# Interface edits in a minibinder for a thioredoxin domain-containing protein

The target is a eukaryotic thioredoxin domain-containing protein, or possibly one domain of it, and its partner is a 94-residue minibinder.

Target sequence: MIGTVIQPLKGLEFIKGEEFVIGGPIEEGKNKVLVVEFWATWCPPCRTSIPHITEVAHKYKTKDVTIVGVTNEQDENTVKNFVEDMGDKMDYTVAIDLERSARNALFVPSKASGIPTAFILENNKVVWFGHPMDPAFEQTLDQSASRASARAGSEQGGEEDL

Starting binder sequence: SERERRVRRIAREILRELERLYREFLRTEFIGEFFVDVRQHIHDAGFKDFAPRDQREIERILEDADRDIAAGRDKREIAEKLYRRLRRVFRRLA

The site comprises target loops around Trp42, Asn72 to Gln74 and Lys111 to Ile115, together with helical residues Arg103, Phe107 and Val108. The binder meets it mainly through helix 2 and the preceding loop. All structures and binding effects here are computed and would need experiments to confirm them.

Each design makes one edit to the baseline, the best binder sequence so far.

## Phe30Asn

Phe30Asn replaces a binder loop residue that rests against target Lys111. The edit leaves the predicted hold on the target far tighter than at the start.

Asn30 still touches Lys111 and hydrogen-bonds to the target's Val108 backbone, while binder Gln40 gains a hydrogen bond to target Trp42. The amide probably anchors the loop as a phenyl ring cannot. Asn30 enters the baseline.

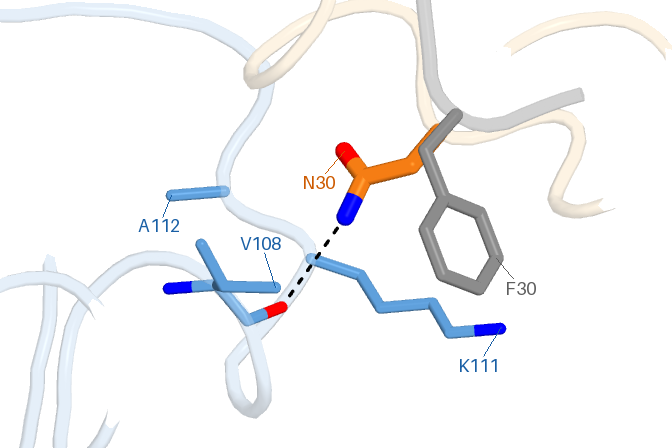
Phe30Asn beside target Val108, Lys111 and Ala112, with the old side chain gray, the new one orange and target residues blue. Only one of the repeated predictions is pictured each time, with dashes for its possible hydrogen bonds; the discussion ignores those that don't recur across predictions.

## Gly32Leu

Gly32Leu adds a side chain where helix 2 grazes target Phe107, Ala112, Ser113 and Gly114. Predicted affinity is greatly diminished versus the baseline.

The variant has no reliably modelled placement, so its contacts are unknown. Leucine may not fit so near the target loop. Gly32 stays.

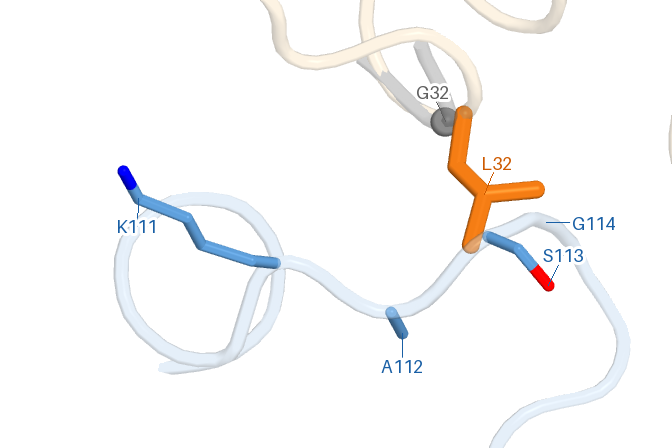
Gly32Leu laid onto the baseline pose, with target Lys111, Ala112, Ser113 and Gly114.

## Ile69Tyr

Ile69Tyr changes a helix 3 residue that only brushes target Ser113. The computed effect on binding is roughly neutral.

Tyr69 lies more fully against Ser113, but this peripheral contact apparently adds little. The baseline keeps Ile69.

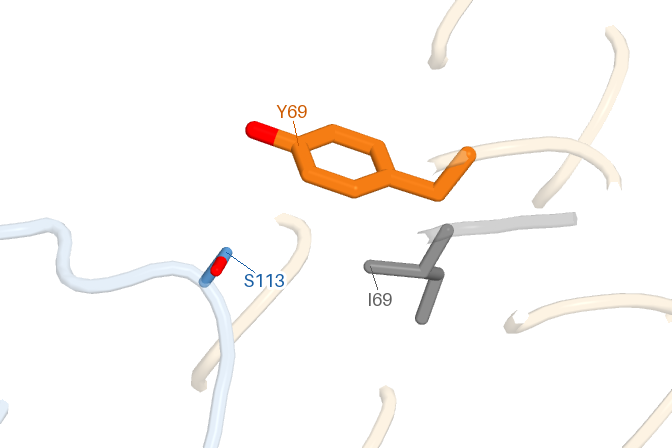
Ile69Tyr with target Ser113.

## Gln40Trp

Gln40Trp replaces a helix 2 residue that hydrogen-bonds to target Trp42 and lies against both it and Glu73. This sequence is predicted to bind more loosely than the baseline.

Trp40 touches target Trp42, Asn72 and Arg103 but makes no hydrogen bond. The added bulk probably fails to repay a polar bond lost without replacement. The edit is dropped.

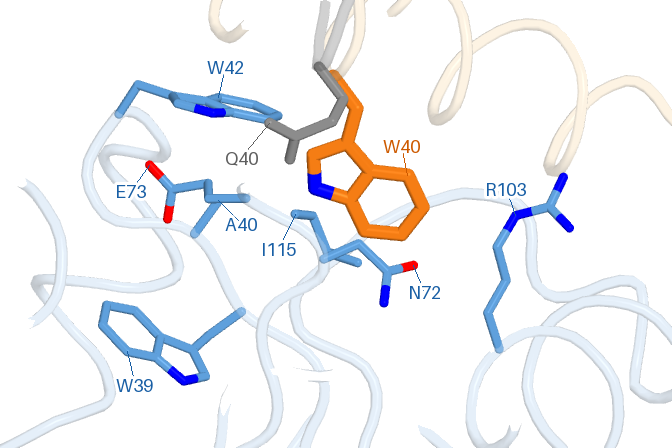
Gln40Trp among target Trp39, Ala40, Trp42, Asn72, Glu73, Arg103 and Ile115.

## Arg39Met

Arg39Met removes a charge from helix 2, where the arginine leans on target Trp42. With methionine installed, the binder is expected to be about equivalent to the baseline.

Met39 also leans on Trp42, suggesting that this contact needs no positive charge. The baseline is unchanged.

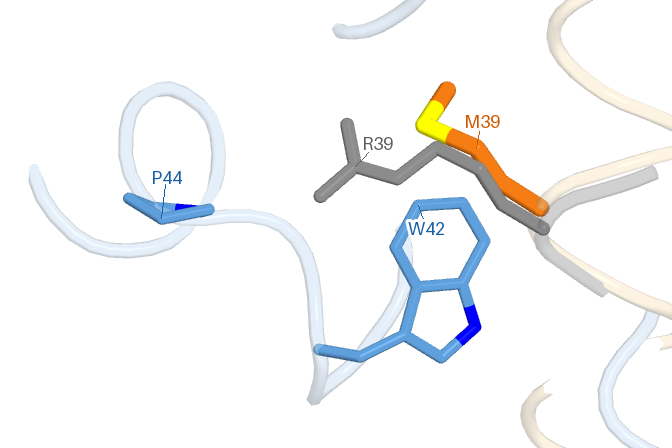
Arg39Met with target Trp42 and Pro44.

## Val36Thr

Val36Thr introduces a hydroxyl where helix 2 nestles against target Phe107, Gly114 and Ile115. Computationally, this design binds comparably to the baseline.

Thr36 keeps the Phe107 and Ile115 contacts, though not Gly114. Its similar size and branching probably let it stand in for valine. Val36 stays.

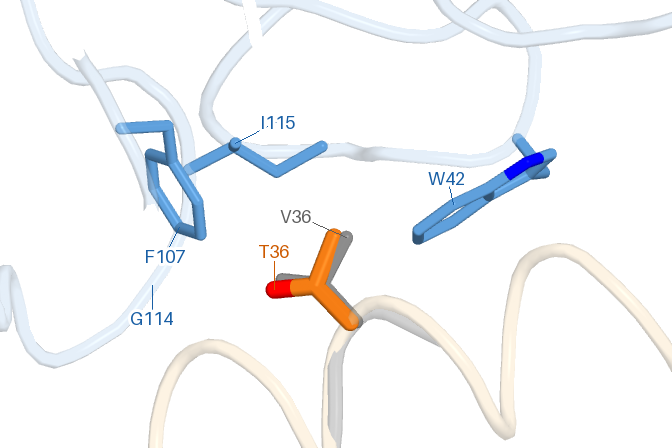
Val36Thr with target Trp42, Phe107, Gly114 and Ile115.

## Glu33Phe

Glu33Phe replaces a helix 2 residue that forms a salt bridge with target Arg103 and touches target Val108. The edit leaves the modelled hold far looser than the baseline's.

Phe33 rests against Arg103, but the salt bridge and Val108 contact are gone. A neutral ring seems a poor substitute for charge pairing. Glu33 stays.

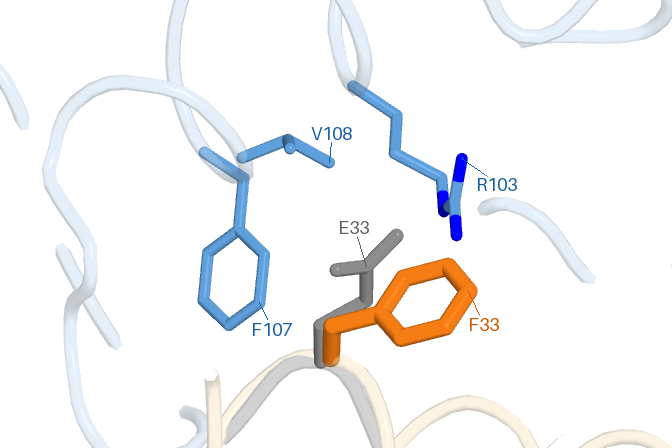
Glu33Phe with target Arg103, Phe107 and Val108.

## Asn30Val

Asn30Val removes the loop amide that bonds to the target's Val108 backbone and touches its Lys111. Predicted affinity falls far below the baseline.

Val30 keeps the Lys111 contact, and binder Glu33 gains packing against target Arg103. Valine's side chain cannot hydrogen-bond, however, which likely explains why it shares phenylalanine's disadvantage. Asn30 is retained.

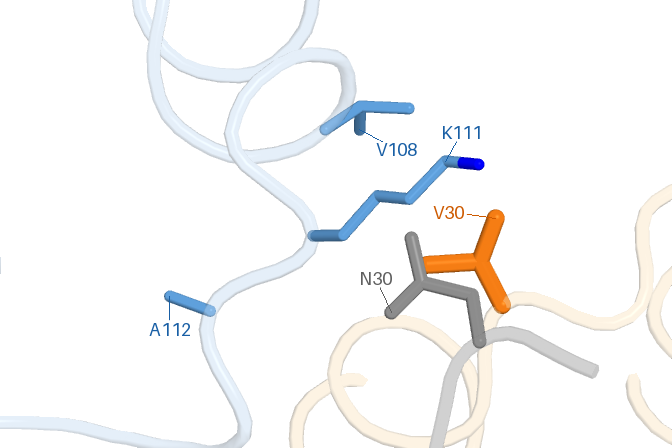
Asn30Val with target Val108, Lys111 and Ala112.

## Glu33Tyr

Glu33Tyr puts a phenol in place of the carboxylate that pairs with target Arg103, beside target Val108. The computed effect is strongly unfavorable against the baseline.

Tyr33 touches both residues and even hydrogen-bonds to Arg103. Together with Glu33Phe, this suggests that the negative charge matters, although ring bulk could also hurt both variants. Glu33 remains.

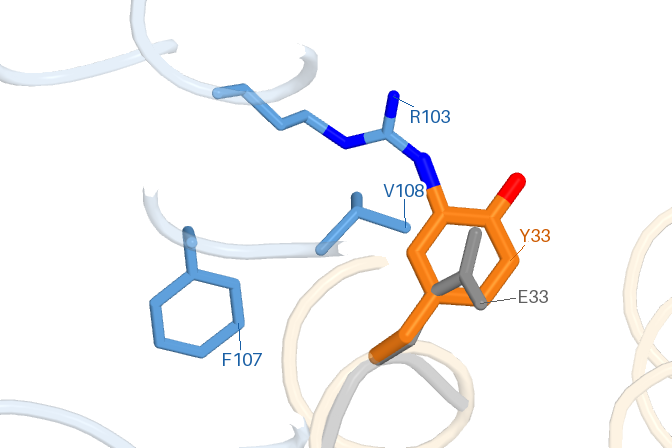
Glu33Tyr with target Arg103, Phe107 and Val108.

## Arg39Ala

Arg39Ala shortens the helix 2 side chain lying on target Trp42 to a methyl group. This sequence is predicted to bind more tightly than the baseline.

Ala39 still touches Trp42, so the contacts do not explain the gain. Since uncharged methionine makes little difference, the benefit may come from shedding a long, flexible chain that is costly to immobilize. Ala39 joins Asn30 in the baseline.

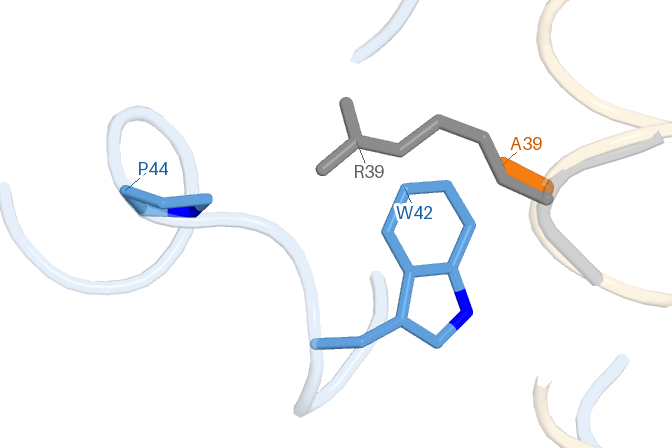
Arg39Ala with target Trp42 and Pro44.

## Val36Leu

Val36Leu lengthens the side chain seated against target Phe107, Gly114 and Ile115. With leucine installed, the binder is expected to be inferior to the baseline.

Leu36 keeps Phe107 and Ile115, loses Gly114 and reaches target Trp42. Threonine loses Gly114 without penalty, so leucine's size and shape are the likelier problem. The edit is dropped.

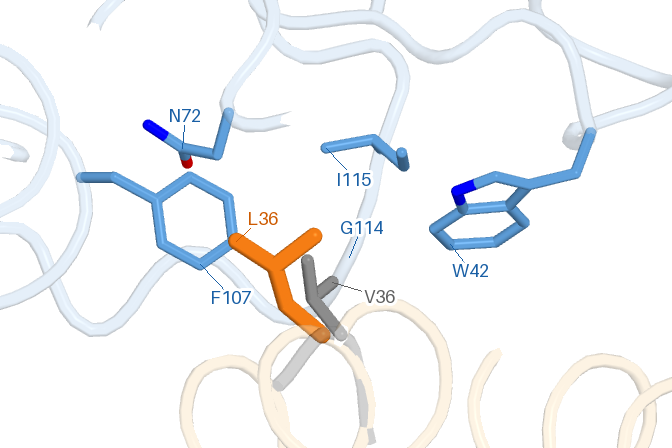
Val36Leu with target Trp42, Asn72, Phe107, Gly114 and Ile115.

## Asn30Gly

Asn30Gly removes the side chain that touches target Lys111 and bonds to the target's Val108 backbone. Computationally, this design binds far less favorably than the baseline.

Gly30 makes no consistent target contact, and binder Glu33 loses its salt bridge to target Arg103. A more flexible, unanchored loop may unsettle the start of helix 2. Asn30 stays.

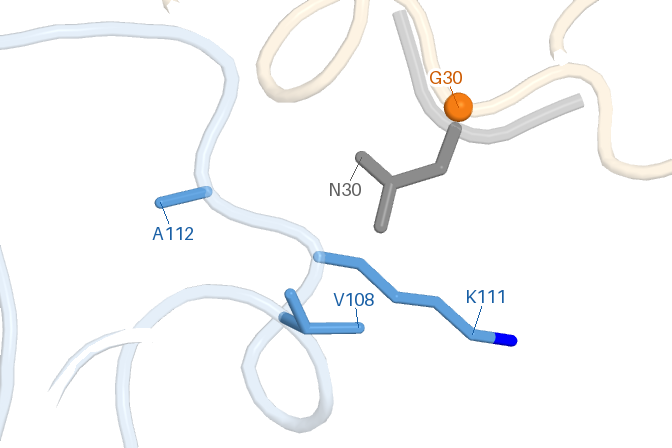
Asn30Gly with target Val108, Lys111 and Ala112.

## Asp44His

Asp44His changes a helix 2 residue that touches target Gln74 and hydrogen-bonds to its backbone. The edit leaves the predicted hold looser than the baseline's.

His44 finds no lasting partner. Binder Val36 gains contact with target Trp42, and binder Gln40 a hydrogen bond to target Asn72, but these apparently do not offset the lost backbone bond. Asp44 is retained.

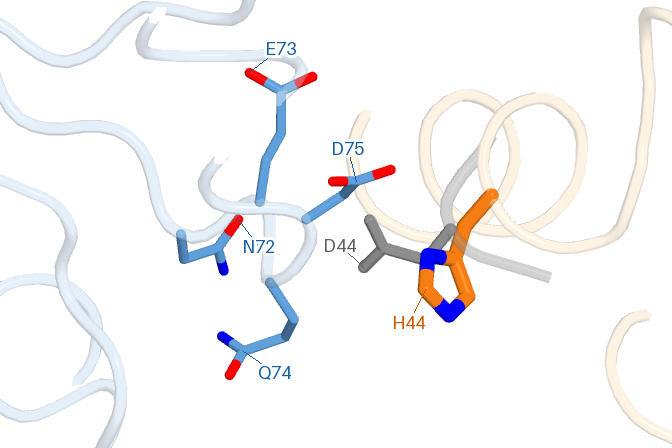
Asp44His with target Asn72, Glu73, Gln74 and Asp75.

## Val36Met

Val36Met places an unbranched chain where valine meets target Phe107, Gly114 and Ile115. Predicted affinity is sharply diminished versus the baseline.

Met36 touches target Arg103 and Phe107 but leaves Gly114 and Ile115, and binder Asn30 loses contact with target Lys111. The longer chain probably cannot fit valine's niche and disturbs the neighboring interface. Val36 remains.

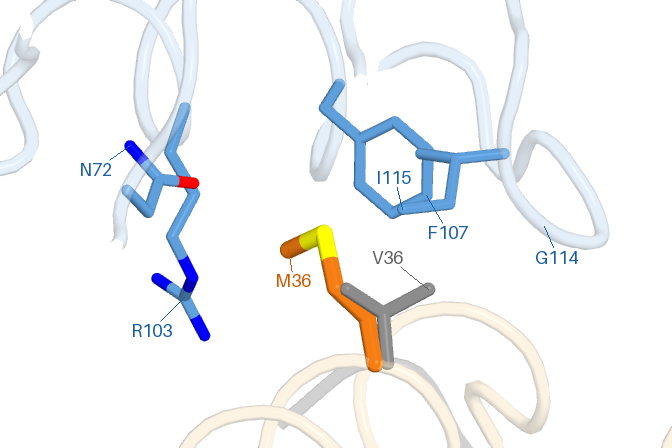
Val36Met with target Asn72, Arg103, Phe107, Gly114 and Ile115.

## Gln40Tyr

Gln40Tyr replaces the glutamine that, in this baseline, hydrogen-bonds to target Trp42 and touches Trp42, Asn72 and Glu73. The computed effect on binding is favorable.

Tyr40 trades that bond for one to the target's Trp39 backbone, keeps the packing and extends it to target Ala40 and Ile115. Binder Asp44 also gains contact with target Glu73. Tyrosine probably outdoes tryptophan here because it combines ring packing with a replacement hydrogen bond. Tyr40 is carried forward.

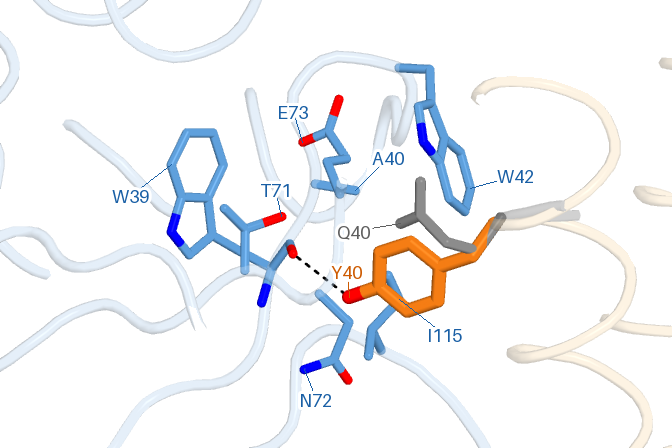
Gln40Tyr among target Trp39, Ala40, Trp42, Thr71, Asn72, Glu73 and Ile115.

## Phe30Asn + Arg39Ala + Gln40Tyr

The best design overall carries Phe30Asn + Arg39Ala + Gln40Tyr. Its interface is modelled with confidence, and it is predicted to bind far better than the start.

Final binder sequence: SERERRVRRIAREILRELERLYREFLRTENIGEFFVDVAYHIHDAGFKDFAPRDQREIERILEDADRDIAAGRDKREIAEKLYRRLRRVFRRLA

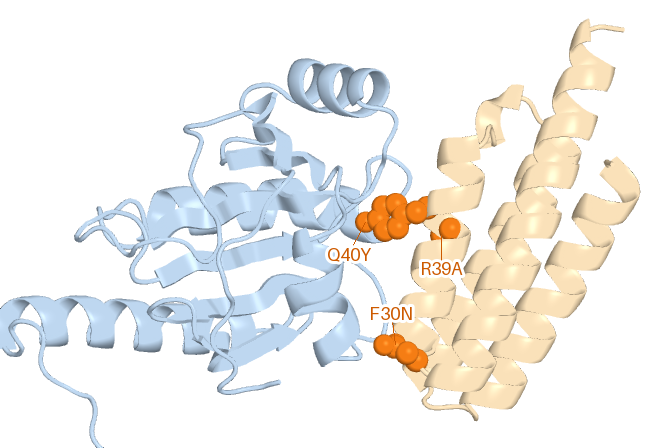
The final complex, with the target pale blue, the binder pale orange and the side chains of Phe30Asn + Arg39Ala + Gln40Tyr as orange spheres.

## What this target wants from a binder

The predictions favor hydrogen bonds to the target's backbone: binder Asn30 to target Val108, binder Tyr40 to target Trp39, and binder Asp44 to target Gln74. They also favor acidic binder Glu33 opposite target Arg103. Binder Asp37 pairs with that arginine too, and binder His43 rests on target Trp42, though neither is varied here.

Between these anchors, the predictions favor compact binder residues: glycine at 32, valine or threonine at 36, and alanine at 39. Position 69 accepts isoleucine or tyrosine about equally.

The choices to avoid, by the same predictions, are phenylalanine, valine or glycine at 30, leucine at 32, aromatic rings at 33, longer chains at 36, tryptophan at 40 and histidine at 44. Among these designs, added bulk improves predicted binding only where it comes with a hydrogen bond to the target's backbone.